Side-chain swaps in a nanobody modelled against a DUF2384 protein

The target was a DUF2384 domain-containing protein from Pseudomonadota. The site lay mainly on its helices, with some adjoining loop. Nothing was measured experimentally; all structures and effects were computed predictions.

Target sequence: MAGQLQDVSIPHDVQERTALVTFIKIAEAWGLTTDQQIVLLGAPARSTFFKWKKEGGAIPSDTLERISHVFSIYKCLNILFPDPQRADQWIKRENKYWHGRSALDHMMKGRMADLIDVRRYLDAQRGG

Starting nanobody: EVQLVESGGGLVQAGGSLRLSCVASGIELSFDFAAWYRQPPGNERDWVATIFVGITTYADSVKGRFTVSRDNAKNTLYLQMNSLEPEDTATYYCWDFDRKIWGQGTLVTVSS

Numbering is sequential along each chain, without an antibody scheme. Swapped residues belong to the binder, and the partners they touched belong to the target. Each variant was made from, and compared with, the best design so far, called the reference. Swaps were carried forward only where stated.

The first variant changed phenylalanine 52 to asparagine and lysine 100 to aspartate. Phe52, in the CDR2 binding loop, lay against target Thr22, Ile26, Phe71 and Tyr74, while Lys100, in CDR3, grazed Leu5. The prediction read as a probable large loss in affinity. No reliable binding pose emerged. Removing a ring from a largely nonpolar patch was a plausible cause, although the swaps were not separated.

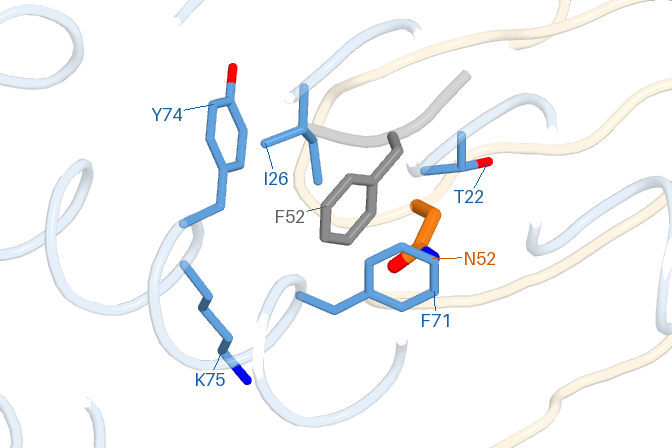
Phenylalanine 52 to asparagine near target Thr22, Ile26, Phe71 and Tyr74, with the old side chain gray, the new one orange and target residues blue. Throughout, dashed lines are the polar contacts of just the one model drawn; some don't hold up in repeat predictions, and the text doesn't count them.

Glycine 54 to arginine altered a CDR2 position that had no stable partner. Applied to this binder, the swap was predicted to benefit binding, and the variant became the reference. Arg54 hydrogen-bonded to target Tyr74 and Asn78, rested against Pro84 and formed a salt bridge with Asp88. Its long, positive side chain probably helped by reaching polar groups that glycine could not.

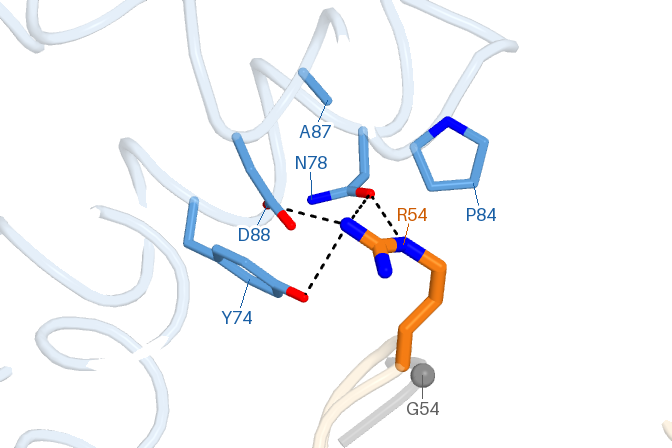
Glycine 54 to arginine near target Tyr74, Asn78, Pro84 and Asp88.

Aspartate 98 to glutamate lengthened a CDR3 residue lacking any lasting contact. According to the structural model, binding was essentially unaffected. Glu98 also found no partner, which probably explained the tolerance.

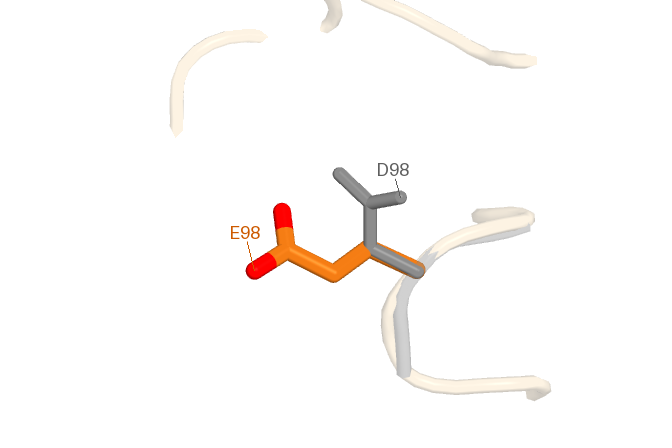
Aspartate 98 to glutamate, with no target residue close enough to draw.

Phenylalanine 33 to glutamate replaced a CDR1 ring that touched target Phe71. The computed result suggested no real difference. Glu33 made no stable contact, and the nanobody shifted. Its Tyr37 left target Val14 and Thr18, while its Trp47 reached Val14 and its Thr56 backbone bonded to Lys25, perhaps in compensation.

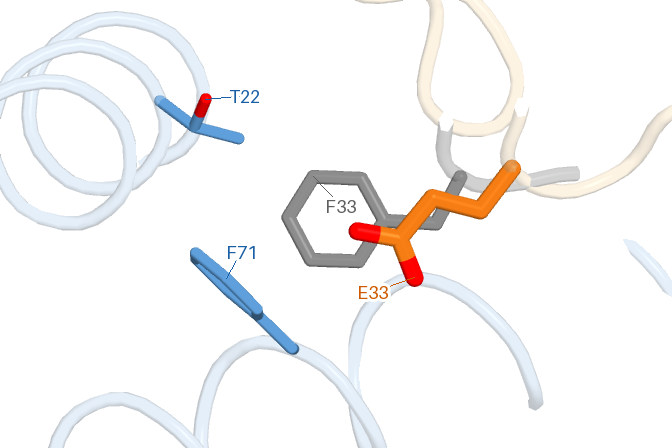
Phenylalanine 33 to glutamate near target Thr22 and Phe71.

Aspartate 32 to phenylalanine was paired with phenylalanine 52 to glutamine. Asp32, in CDR1, had formed a salt bridge with target Lys75, and Phe52 had covered the nonpolar patch. Together, the swaps were predicted to be detrimental. Phe32 still touched Lys75, which paired with binder Asp98 in a shifted pose, but Gln52 retained only Thr22. Lost nonpolar packing may have contributed.

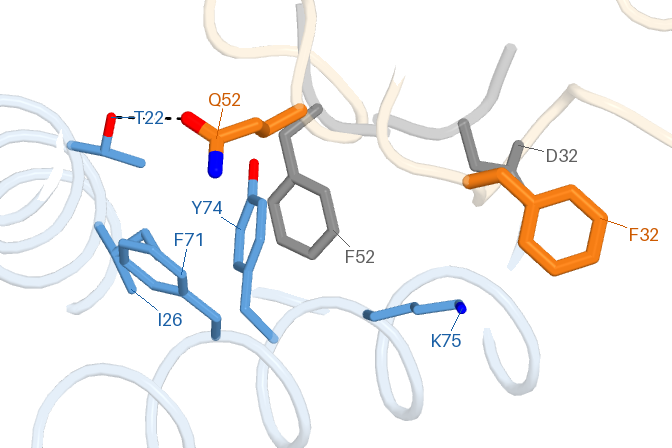
Aspartate 32 to phenylalanine and phenylalanine 52 to glutamine near target Thr22, Phe71 and Lys75.

Lysine 100 to phenylalanine replaced a residue then brushing target Gln4 and Gln6. In the model, binding stayed about the same. Phe100 only skimmed Leu5 and Gln6, so its ring probably buried little surface.

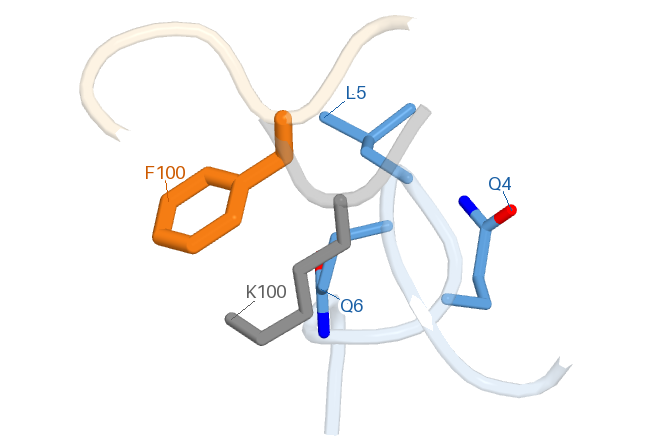
Lysine 100 to phenylalanine near target Gln4, Leu5 and Gln6.

Arginine 54 to lysine exchanged the side chain engaging target Tyr74, Asn78, Pro84 and Asp88. The prediction pointed to little change in affinity. Lys54 kept those partners, including the salt bridge, suggesting that either long, positive residue suited this position.

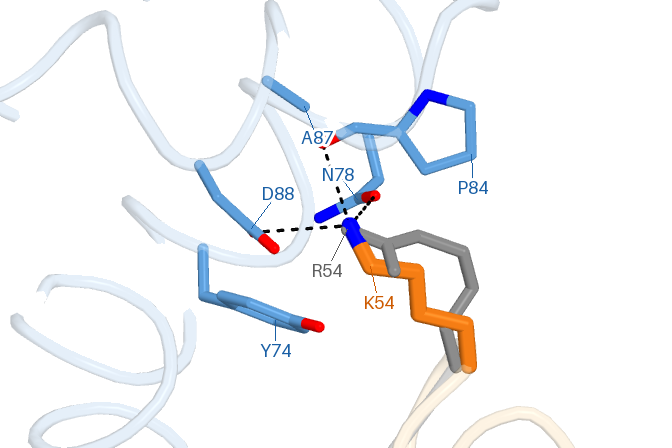
Arginine 54 to lysine near target Tyr74, Asn78, Pro84 and Asp88.

Phenylalanine 52 to aspartate, at the nonpolar patch, came with threonine 56 to serine, at a CDR2 position that grazed target Lys25. For this binder, the pair was predicted to be highly detrimental. No dependable pose was found, possibly because burying a charge against nonpolar side chains is costly.

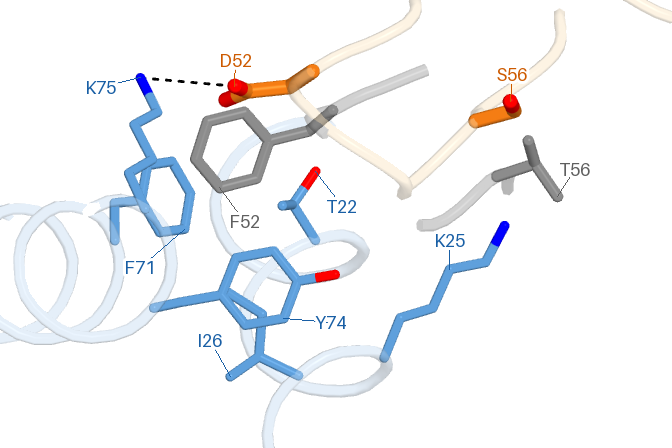
Phenylalanine 52 to aspartate and threonine 56 to serine near target Lys25, Ile26, Phe71 and Tyr74.

Arginine 54 to proline accompanied isoleucine 55 to valine. Arg54 had paired with target Asp88, and Ile55 had rested against Lys25, Ile26 and Tyr74. According to the model, binding fell sharply. The nanobody could not be placed reliably. Proline removes the charge and constrains the backbone, while valine has less reach, so either could have contributed.

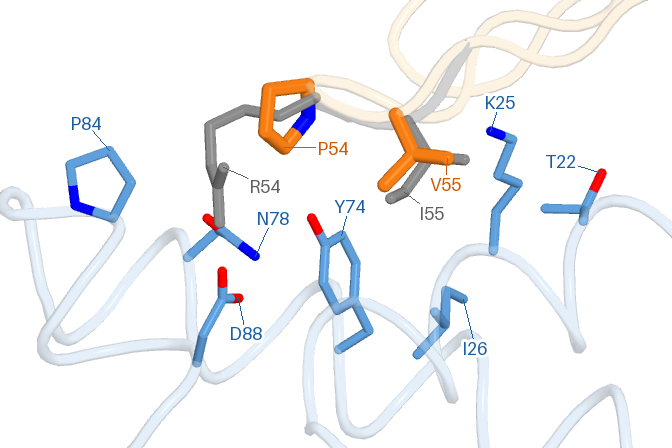
Arginine 54 to proline and isoleucine 55 to valine near target Ile26, Tyr74 and Asp88.

Phenylalanine 52 to tryptophan and arginine 54 to lysine changed the residues facing the nonpolar patch and target Asp88, respectively. The computed outcome was a probable large loss in affinity. Trp52 missed Ile26, and binder Asp32 and Val53 lost their respective salt bridge and packing with Lys75. Since Lys54 alone had been neutral, the bulkier ring was the likely cause.

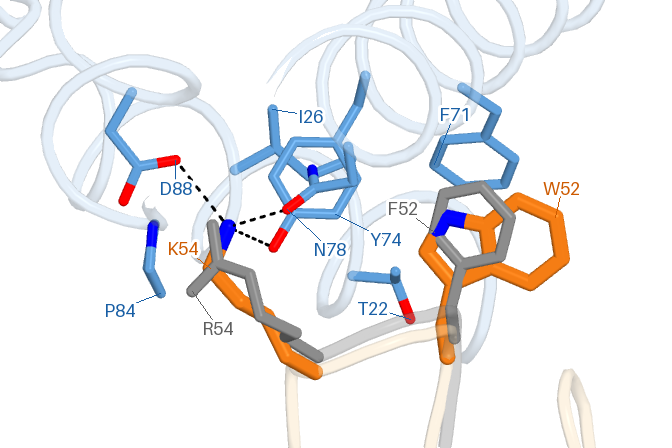
Phenylalanine 52 to tryptophan and arginine 54 to lysine near target Ile26, Phe71, Tyr74 and Asp88.

Valine 53 to leucine extended a CDR2 residue lying against target Tyr74, Lys75 and Asn78. Applied here, it was predicted to be beneficial, and it entered the reference. Leu53 kept Tyr74 and Lys75 as the pose moved. Binder Phe33 gained Thr18 and Thr22, and binder Tyr37 bonded to the Val14 backbone. These gains apparently outweighed the loss of the salt bridge from binder Asp32.

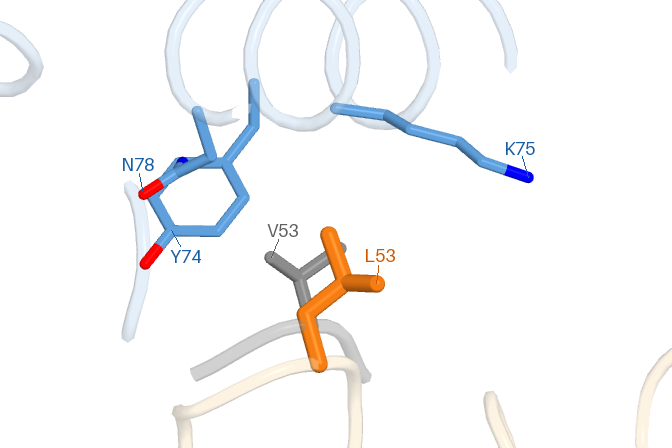
Valine 53 to leucine near target Tyr74, Lys75 and Asn78.

Lysine 100 to asparagine shortened a side chain now resting against target Gln15. The model indicated decreased binding. Asn100 hydrogen-bonded to Gln15, but binder Phe97 lost Gln15 and Thr18, and binder Trp95 traded Val14 for Thr18. The new bond probably did not repay the disturbed CDR3 packing.

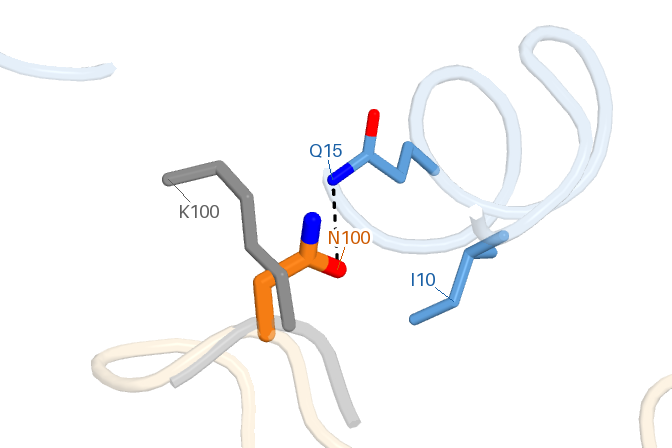
Lysine 100 to asparagine near target Ile10 and Gln15.

Phenylalanine 33 to tyrosine was combined with threonine 56 to valine. Phe33 had contacted target Thr18, Thr22 and Phe71, whereas Thr56 had scarcely reached Lys25. The prediction read as a likely loss in affinity. Tyr33 merely brushed Phe71, Val56 stayed peripheral, and the shifted pose cost binder Tyr37 its hydrogen bonds. The added hydroxyl may have fitted poorly, though it was not tested alone.

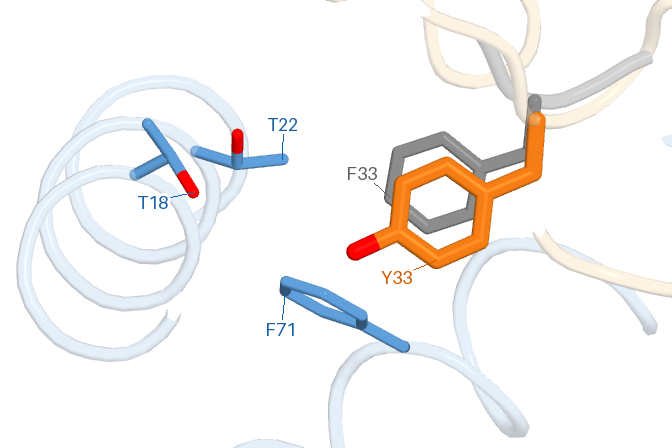
Phenylalanine 33 to tyrosine near target Thr18, Thr22 and Phe71.

Phenylalanine 97 to leucine replaced a CDR3 ring spanning target Gln15, Thr18, Ala19 and Phe71. In this binder, the swap was predicted to harm binding. Leu97 only grazed Thr18 and the pose moved, suggesting that the smaller side chain could not cover the same surface.

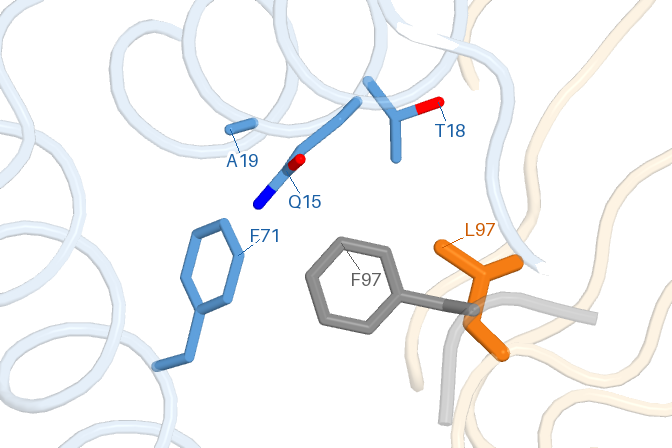
Phenylalanine 97 to leucine near target Gln15, Thr18, Ala19 and Phe71.

Leucine 53 to arginine came with lysine 100 to tyrosine. Leu53 had touched target Tyr74 and Lys75, and Lys100 had touched Gln15. According to the structural model, binding increased, and both swaps joined the reference. Arg53 added Asn78, despite lying near the like charge of Lys75. Tyr100 bonded to the Gln4 backbone and lay against Gln4, Asp7 and Ile10. In the shifted pose, binder Asp32 regained its salt bridge and framework Arg45 formed another with target Asp13, although binder Phe97 lost some packing. The broader footprint plausibly explained the gain.

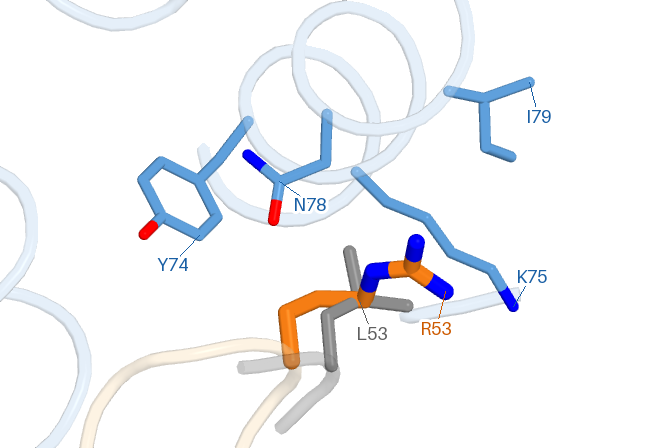
Leucine 53 to arginine near target Tyr74, Lys75 and Asn78.

Arginine 53 to glutamine and threonine 57 to glutamine both fell in CDR2. Arg53 had contacted target Tyr74, Lys75 and Asn78, and Thr57 had contacted Val21 and Lys25. The computed result was probably much weaker affinity. Gln53 lost Asn78, Gln57 kept its partners, and binder Tyr37 lost its bonds to the target backbone. A shift in pose, driven by either swap, may have been responsible.

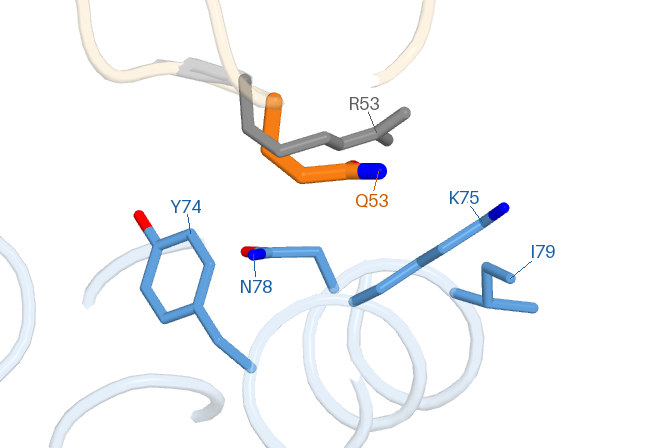
Arginine 53 to glutamine near target Tyr74, Lys75 and Asn78.

Isoleucine 55 to leucine was paired with tyrosine 100 to asparagine. Ile55 had met target Lys25, Ile26 and Tyr74, and Tyr100 had met Gln4, Asp7 and Ile10. Applied together, the swaps were predicted to be detrimental. Leu55 preserved its contacts, whereas Asn100 made only glancing ones, pointing tentatively to the missing ring.

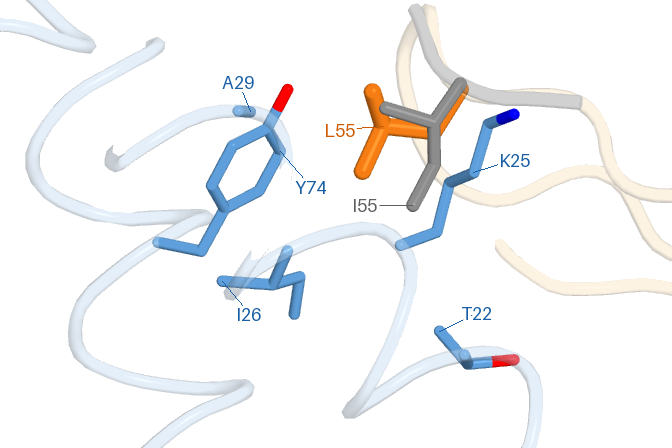
Isoleucine 55 to leucine near target Lys25, Ile26 and Tyr74.

Arginine 53 to leucine restored the earlier residue beside target Tyr74, Lys75 and Asn78, with binder Tyr100 retained. In the model, binding decreased greatly. Leu53 touched the same partners, and binder Tyr37 lost a bond to the Thr18 backbone. Arginine therefore appeared important in this setting, although the contacts did not explain so large an effect.

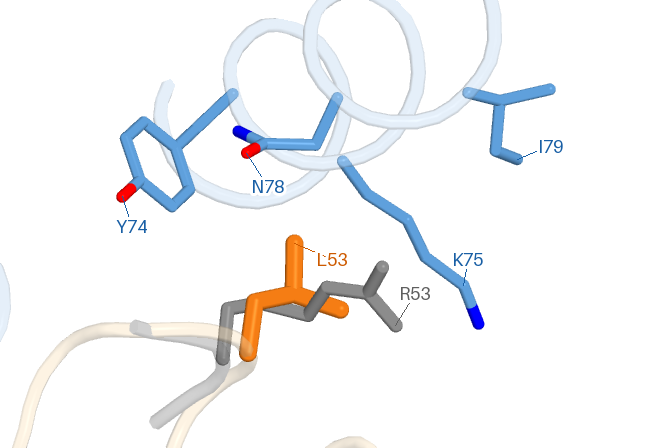
Arginine 53 to leucine near target Tyr74, Lys75 and Asn78.

Phenylalanine 52 to aspartate, now alone, replaced the ring against target Thr22, Ile26, Phe71 and Tyr74. The prediction indicated a probable steep loss in affinity. No credible pose remained, supporting the inference that this patch favored a fitted nonpolar ring over a small, charged group.

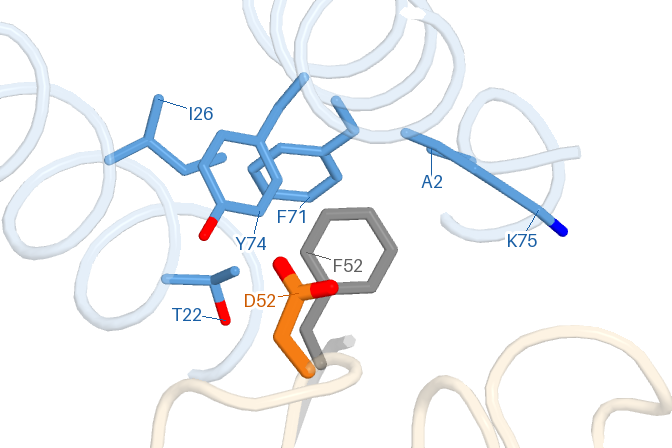
Phenylalanine 52 to aspartate, laid onto the earlier design's pose, near target Thr22, Ile26, Phe71 and Tyr74.

The best design overall carried valine 53 to arginine, glycine 54 to arginine and lysine 100 to tyrosine. It was predicted to bind far better than the starting nanobody, with a confidently modelled interface.

Final nanobody: EVQLVESGGGLVQAGGSLRLSCVASGIELSFDFAAWYRQPPGNERDWVATIFRRITTYADSVKGRFTVSRDNAKNTLYLQMNSLEPEDTATYYCWDFDRYIWGQGTLVTVSS

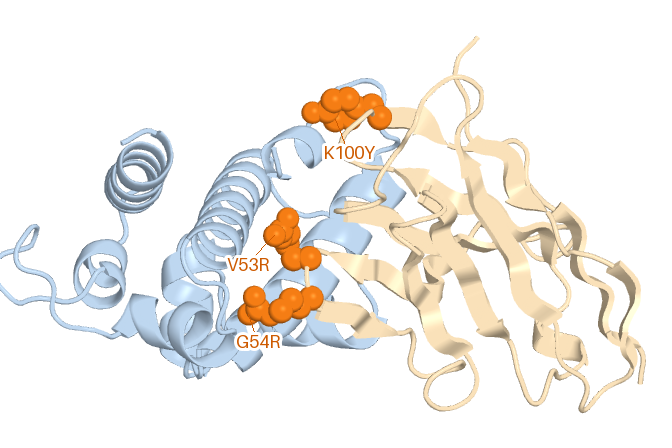
The final complex, with the target pale blue, the binder pale orange and side chains differing from the start as orange spheres.

Overall, the predictions favored an interface anchored by CDR2. Its core was phenylalanine at binder position 52, against target Thr22, Ile26, Phe71 and Tyr74, with nonpolar binder Ile55 alongside. Position 53 did best with arginine, and position 54 with arginine or lysine reaching target Asp88. In CDR3, phenylalanine was preferred to leucine at 97, and tyrosine at 100 engaged the target's N-terminal stretch, although its contribution was never isolated. Binder Asp32, Phe33 and Trp95 and framework Tyr37, Arg45, Trp47 and Trp102 supplied supporting contacts.

The predictions argued against polar, charged or bulkier residues at 52, leucine at 53 once Tyr100 was present, and asparagine at 100. Tyrosine at 33, glutamine at 53 and proline at 54 also warranted caution, but each was seen only alongside another swap.